Designing a nanobody against a PAAR domain-containing protein

The surface that the nanobody covered on this PAAR domain-containing protein was a patch of short strands and loops. It offered hydrophobic side chains, a few charged ones, and several glycines and alanines that left the backbone within reach of hydrogen bonds.

Target sequence: MSYPVCLGDATSSGGRVVSCQLAGTHTINGKPPAVLGDKATCPLHSGEFAFIEGHPTRKLNGIPVVLHGHRLACGCQGVASHAMNVRVV

Starting nanobody: EVQLVESGGGVVQPGGSLRLSCAASGFSVSDANMYWYRQAAGIERELIASIIFTGNPSYVKSVKGRFTISRDNSENTMYLQMNSLRAEDTGLYYCAKDRRPAGVPGPPGEPMKFYWGQGTLVTVSS

Structure prediction before any mutation:
């Protein structure tokens, strides 16, 4: 059980989610949710990296939803903050 | 047995181009998260580009716009097209494969673990 990561949420390295494929079609609390392949900045690794993990069965537009603690390609994690009233089991 | 074999390294002038190849065996490149790392003398390996199993590429800031990661599923090979090369791009280039199945969350707090190739040397000098 965890919470969705959304556009503008932090990463464990102090970065931010900056690119969401579902921008313009899906929102949670006014922010697009992140799905697998969406990108966040990473100050530790000096770049933007795609989420490589998502919920095993929960999908939006056929793409796994990124939850709190799911990793970017660089190994850092998404940190949910905008959707703390939405739990995913 | 997972194996990764890099090739295509060489000596090139600044502003030049090279294309690196990573021939994979023991798995399908279309099912894997794969990476290019480089290591300059005296420095730890640094991540420079990744391509996740869905085909989405990512790049560190210093190579974005100059390097393109790609793959050819029929040849089971990943590539790194390097354009506008600079002296600071000199180093040993490794391909890597995530040891975990693509898309499956790892245990919290566990570091990323990879299979590594042996590396191919790129030298950018005038």

Residues are numbered sequentially along each chain, without an antibody numbering scheme. All structures and binding effects here were computed, not measured, and may be mistaken.

In the starting model, the binder's CDR1 met target Ile52 and Ala73, while CDR2 lay across target Leu36, Gly37, Lys39, Phe49, Ala50 and Ile52. Framework residues reached target Ser46, Phe49 and Cys74, and CDR3 covered target Ile52, Glu53, His70, Arg71 and Gly75. Each mutant was made from the best design so far and compared with it, and its edits were carried forward only where stated.

1. M112N was predicted to weaken binding greatly. In the starting design, Met112 of the binder's CDR3 rested against target Ile52, Arg71 and Gly75. With asparagine there, the binder could not be placed reliably on the target. The shorter side chain probably lacked the reach to span this patch.

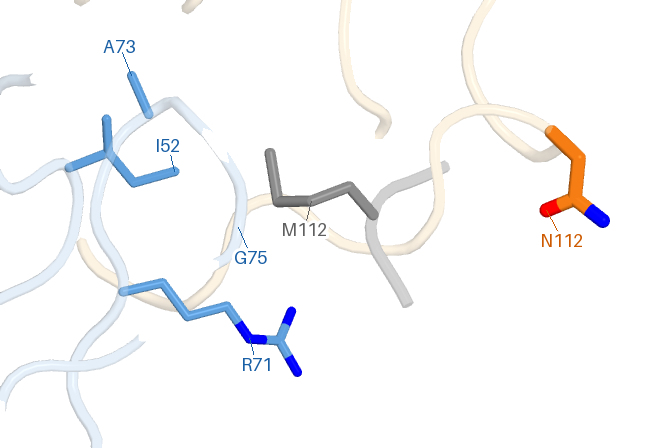
M112N laid onto the earlier design's pose, with the old side chain in gray, the new one in orange, and target Ile52, Arg71, Ala73 and Gly75 in blue. Throughout, dashed lines are the polar contacts of just the one model drawn; the text goes by what most predictions agree on, which may be fewer bonds.

2. With P105H, predicted affinity was lower. The binder's Pro105, in CDR3, had lain against target Glu53 and His70. Histidine kept the Glu53 contact and made a backbone hydrogen bond with target Gly54, but left His70. Binder Gly106 and Pro108 found new contacts, while binder Met112 lost target Gly75. Proline's rigid ring may have held the loop in a more suitable shape.

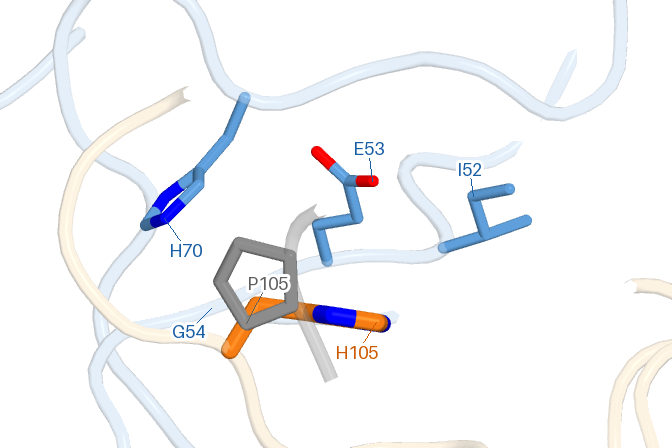
P105H with target Ile52, Glu53, Gly54 and His70.

3. Y35L was predicted to be damaging. The binder's Tyr35, in CDR1, sat against target Ala73, which leucine only grazed. An alanine projects very little from a surface, so the binder probably had to supply the reach, and leucine offered less of it.

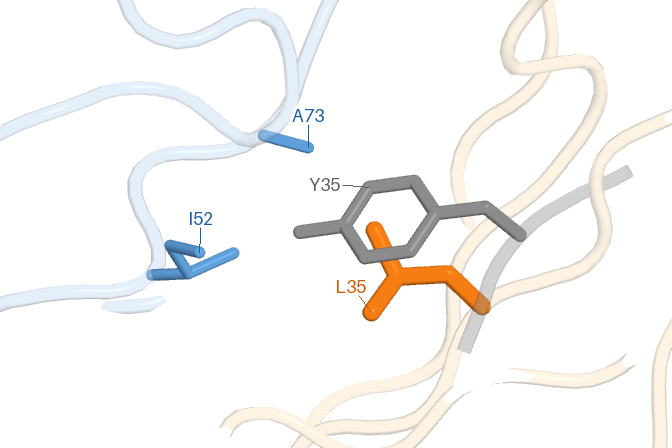
Y35L with target Ile52 and Ala73.

4. The Y59S/V104I mutant was predicted to bind more weakly. Both binder positions were marginal before and after, 59 in CDR2 near target Gly47 and Glu48, and 104 in CDR3 near target Glu53. Elsewhere, binder Met112 lost its contact with target Ile52. The effect may have been indirect, and it could not be assigned to either edit.

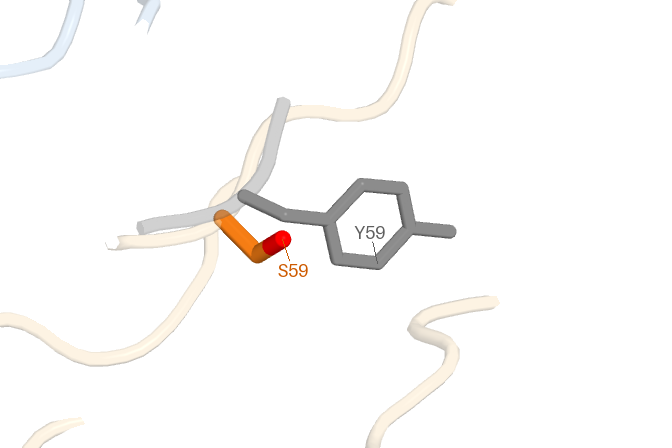
Y59S, with no target residue close enough to be drawn.

5. M112R was predicted to strengthen binding. Arginine gave up methionine's contact with target Ile52, stayed against target Arg71 and Gly75, and added a hydrogen bond to the backbone of target Ala73. Binder Asn33 and Gly103 also gained hydrogen bonds to the backbone of target Ile52. Arginine's long stem probably did much of methionine's work, while its tip supplied a donor that methionine lacks. This became the best design so far, and Arg112 was carried forward.

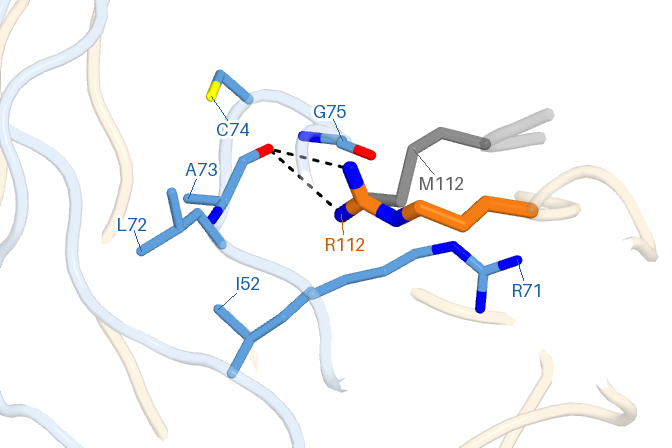
M112R with target Ile52 and the stretch from Arg71 to Gly75.

6. Predicted binding was weaker with Y35E. Glutamate hardly reached target Ala73, where the tyrosine had rested, and nearby binder Asn33 lost its hydrogen bond to the backbone of target Ile52. Both a hydrophobic and a charged replacement had now fallen short, suggesting that tyrosine's size and shape mattered.

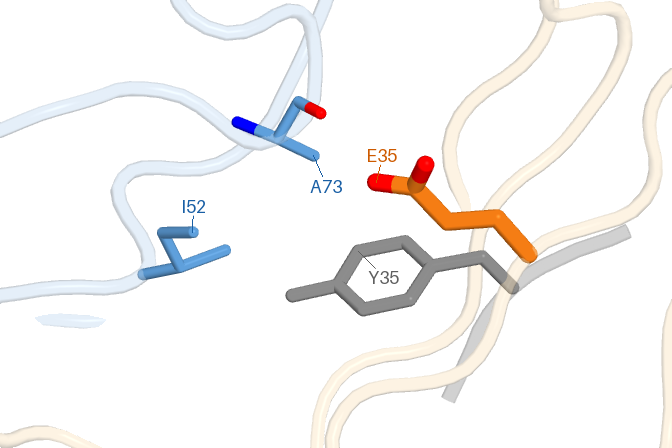
Y35E with target Ile52 and Ala73.

7. I52Y/G103Y was predicted to be severely damaging. The binder's Ile52, in CDR2, had lightly brushed target Leu36, Gly37 and Ala50 through Ile52, while binder Gly103 made backbone hydrogen bonds with target Ile52 and Gly54. The mutant had no dependable binding arrangement. There may have been too little room for a bulky ring at either site, but the edits were not tested separately.

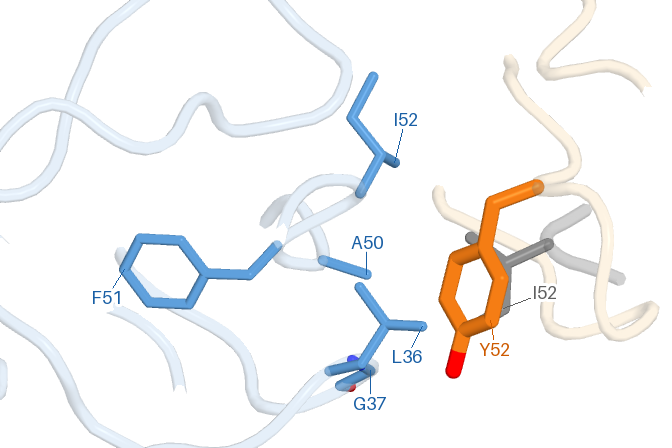
I52Y with target Leu36, Gly37, Ala50, Phe51 and Ile52.

8. G106A was predicted to be tolerated, leaving binding about the same. In the best design so far, this CDR3 glycine only skimmed target Glu53 and Arg71. Alanine made a backbone hydrogen bond to Glu53, as the glycine had in the starting design. The loop apparently had room for a methyl group but gained little from it, and the edit was not kept.

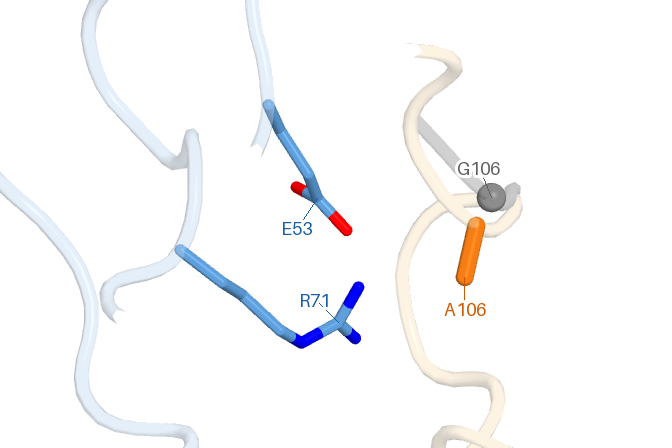
G106A with target Glu53 and Arg71.

9. Y35F/P108G lowered predicted affinity. Phenylalanine preserved the contact with target Ala73, and binder position 108, in CDR3, had no lasting target contact in either form. Binder Lys61 and Arg112 even gained interactions with target Ser46 and Cys74, respectively, so the contacts did not explain the result. Either the missing tyrosine hydroxyl or a more flexible loop could have been responsible.

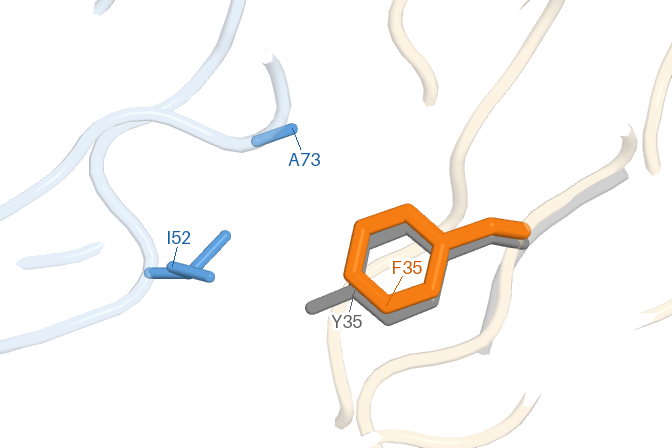
Y35F with target Ile52 and Ala73.

10. With P57A, predicted binding was essentially unchanged. The binder's Pro57, in CDR2, formed a hydrogen bond to target Lys39 through its backbone, and alanine did the same. A main-chain interaction can survive a change of side chain, which probably made the ring dispensable. The best design so far retained proline.

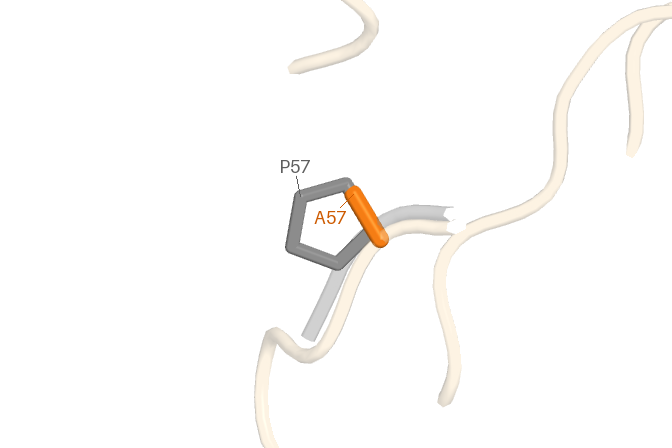
P57A, with no target residue near enough to be drawn.

11. G109E was predicted to make binding much weaker. The binder's Gly109, in CDR3, had only fleeting contact with target Arg71, and with glutamate the complex could not be modelled with confidence. An acid near an arginine might look attractive, but glycine permits tight turns and close approaches that other residues do not, and the loop may have depended on that.

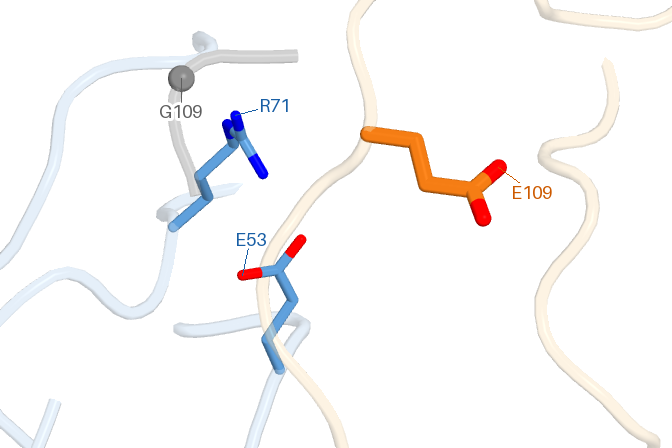
G109E laid onto the earlier design's pose, with target Glu53 and Arg71.

12. For N56F/R112M, predicted affinity was far lower. In CDR2, phenylalanine settled against target Gly37, which binder Asn56 had only brushed. Methionine at binder position 112 kept target Gly75 but lost Arg71 and the hydrogen bond to Ala73. The bonds from binder Asn33 and Gly103 to target Ile52 disappeared too. Undoing the arginine probably explained part of the drop, though phenylalanine may have added to it.

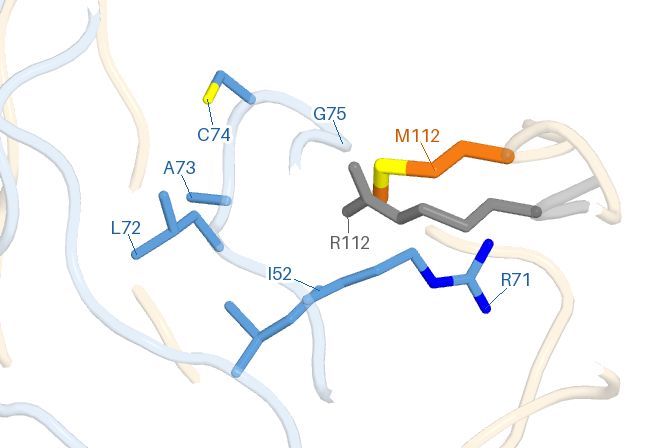
R112M with target Ile52 and the stretch from Arg71 to Gly75.

13. R112A was predicted to be highly damaging. The binder's arginine had lain along target Arg71 and Gly75 and bonded to the backbone of Ala73. Cutting it back to a methyl group left no trustworthy placement for the binder. Together with the asparagine result, this suggested that position 112 needed a long side chain.

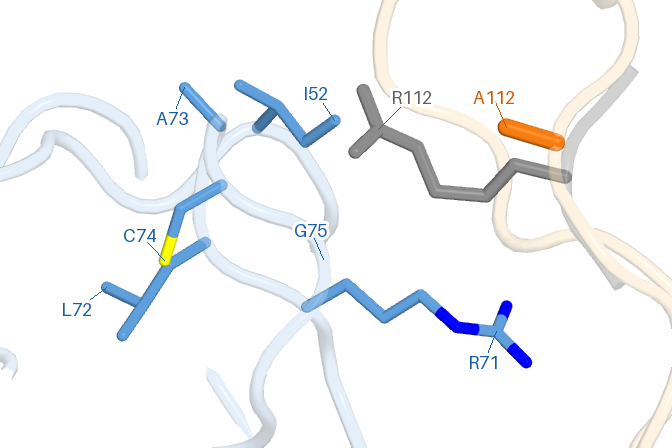
R112A with target Ile52 and the stretch from Arg71 to Gly75.

14. The I52T/N56H mutant was predicted to bind more tightly. Loose CDR2 contacts became closer ones, with binder Thr52 against target Leu36 and binder His56 against target Gly37, although binder Gly103 lost its backbone bond to target Ile52. The smaller threonine may have fitted more snugly, and a flat histidine ring can lie over a glycine, but neither edit could be credited alone. Both were carried forward with Arg112 in the new best design so far.

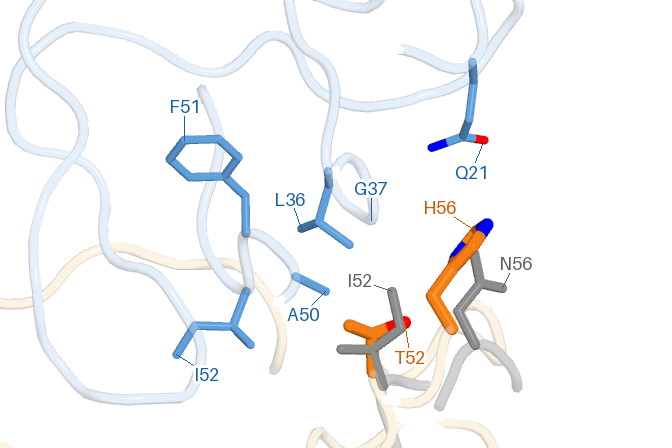
I52T/N56H with target Gln21, Leu36, Gly37, Ala50, Phe51 and Ile52.

15. H56P was predicted to weaken binding. Proline leaned on target Lys39 instead of Gly37. Binder Thr54 gained a hydrogen bond to the backbone of target Leu36 and a contact with target Ile63, and binder Tyr35 reached target Ile52. These additions evidently did not compensate, perhaps because proline constrained CDR2 or because histidine's fit over Gly37 was worth more.

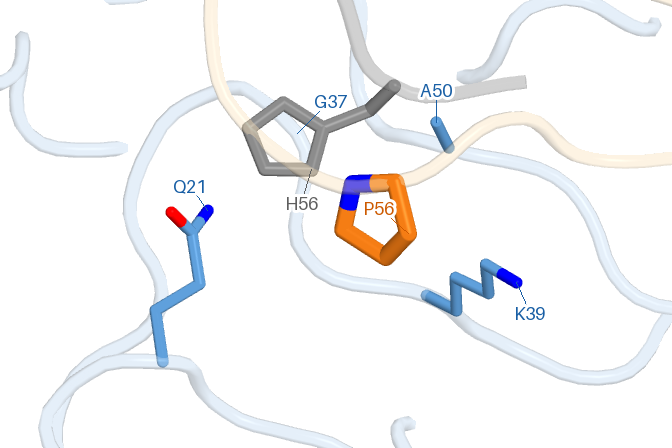
H56P with target Gln21, Gly37, Lys39 and Ala50.

16. Predicted binding was far weaker with T54A/G103K. Binder position 54, in CDR2, stayed at the fringe of target Leu36. Lysine at 103 lost glycine's backbone hydrogen bond with target Gly54, and binder Pro105 came away from target Glu53. Binder Arg112 ended up near the like charge of target Arg71, although it and binder Thr52 gained some packing. A disturbed CDR3 was a plausible cause, but a contribution from T54A could not be excluded.

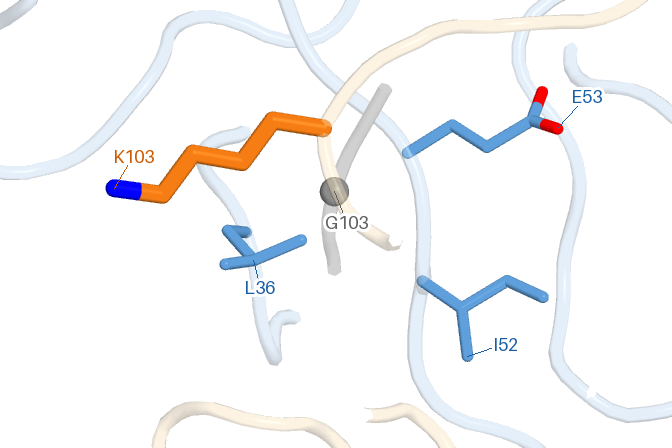
G103K with target Leu36, Ile52 and Glu53.

17. F53V/H56L was predicted to be damaging. The binder's Phe53, in CDR2, had rested on target Leu36, which the smaller valine scarcely reached. Leucine at binder position 56 still met target Gly37, as histidine had. Reduced hydrophobic contact with Leu36 was the visible change, though losing the histidine ring may also have mattered.

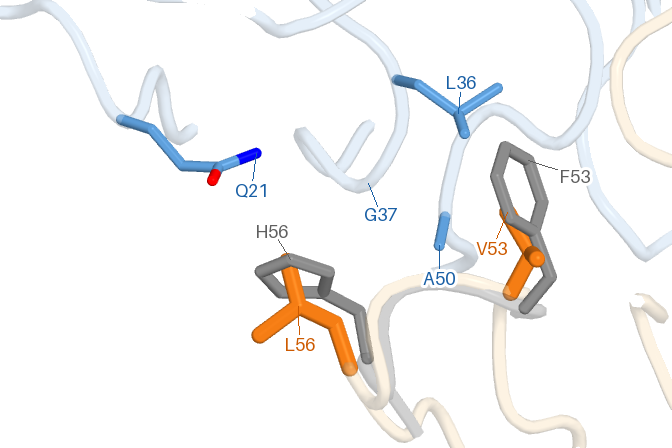
F53V/H56L with target Gln21, Leu36, Gly37 and Ala50.

18. With T52I/Y59W, predicted affinity was lower. The restored isoleucine lay against target Ile52 instead of Leu36, and binder Asn33 lost both its packing and its hydrogen bond with target Ile52. Tryptophan at binder position 59 remained peripheral, like the tyrosine. The isoleucine may have crowded out Asn33, but the paired edits left the cause open.

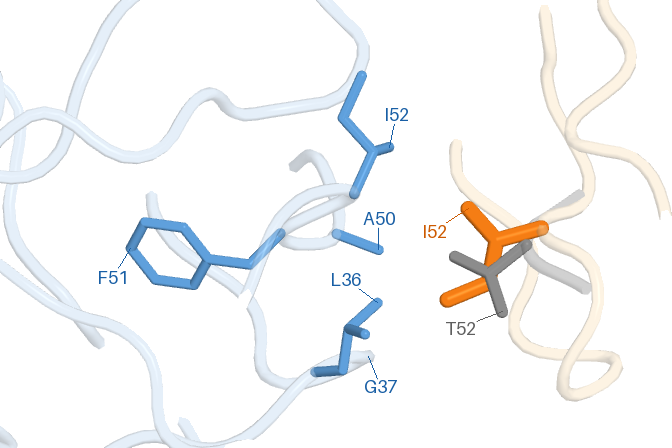
T52I with target Leu36, Gly37, Ala50, Phe51 and Ile52.

19. F53M/S58Y was predicted to weaken binding sharply. The binder's Ser58, in CDR2, had fitted against target Phe49 and bonded to the backbone of Ala50. Tyrosine lost that bond and spread over target Ala50, Ile52 and Ala73, while binder Met53 met target Pro56 instead of Leu36. The whole binder shifted, separating its Tyr35 from target Ala73 and its Leu47 from target Phe49. A large ring in serine's space could have forced the move, though it was not tested alone.

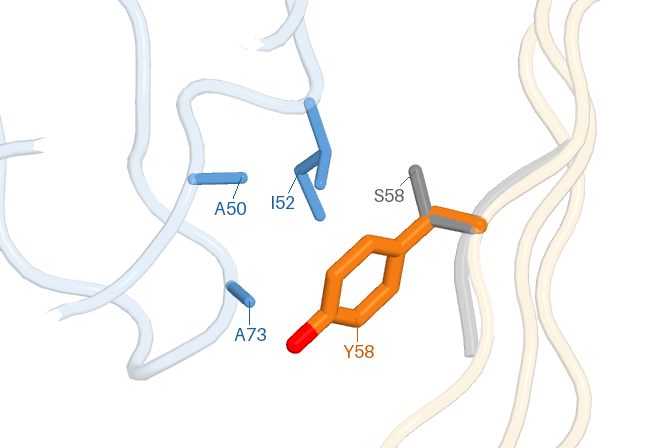
S58Y with the old binder laid onto the new pose, beside target Ala50, Ile52 and Ala73.

The best design overall was mutant 14, which carried I52T/N56H/M112R. Its predicted binding was much stronger than that of the starting nanobody, and its interface was modelled with confidence.

Final nanobody: EVQLVESGGGVVQPGGSLRLSCAASGFSVSDANMYWYRQAAGIERELIASITFTGHPSYVKSVKGRFTISRDNSENTMYLQMNSLRAEDTGLYYCAKDRRPAGVPGPPGEPRKFYWGQGTLVTVSS

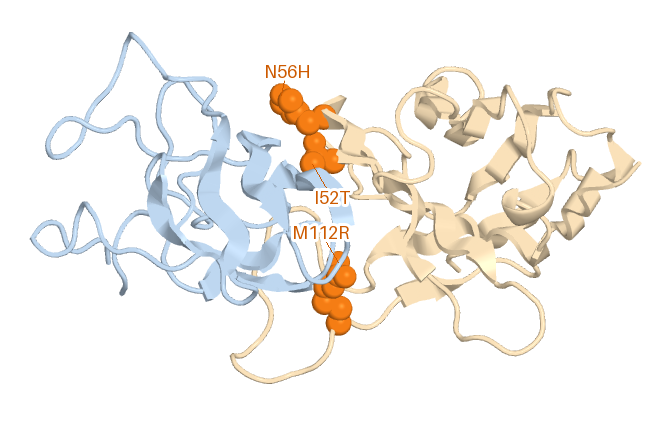
The whole final complex, with the target in pale blue, the binder in pale orange, and the side chains changed by I52T/N56H/M112R as orange spheres.

Against this target, the predictions favored a long side chain at binder position 112, preferably arginine, which could lie along target Arg71 and bond to the backbone of Ala73. They also favored binder Tyr35 against that alanine. Over target Leu36 and Gly37, the preferred binder combination was a small threonine at 52, an aromatic phenylalanine at 53 and histidine at 56, though most of that evidence came from paired edits.

The rest of the modelled interface relied on binder Asn33 and Ser58 bonding to the target backbone, Pro105 lying against target Glu53 and His70, and main-chain hydrogen bonds from binder positions 57, 61, 103 and 110. The hydrophobic framework residues Leu47 and Val60, which were never varied, covered target Phe49.

The predictions argued against shortening binder residues 35 or 112, putting proline at 56, histidine at 105 or glutamate at 109, and, less certainly, adding bulk at 52, 58 or 103. On the whole they favored a binder that reached the target's exposed backbone while keeping small residues where the chains came close.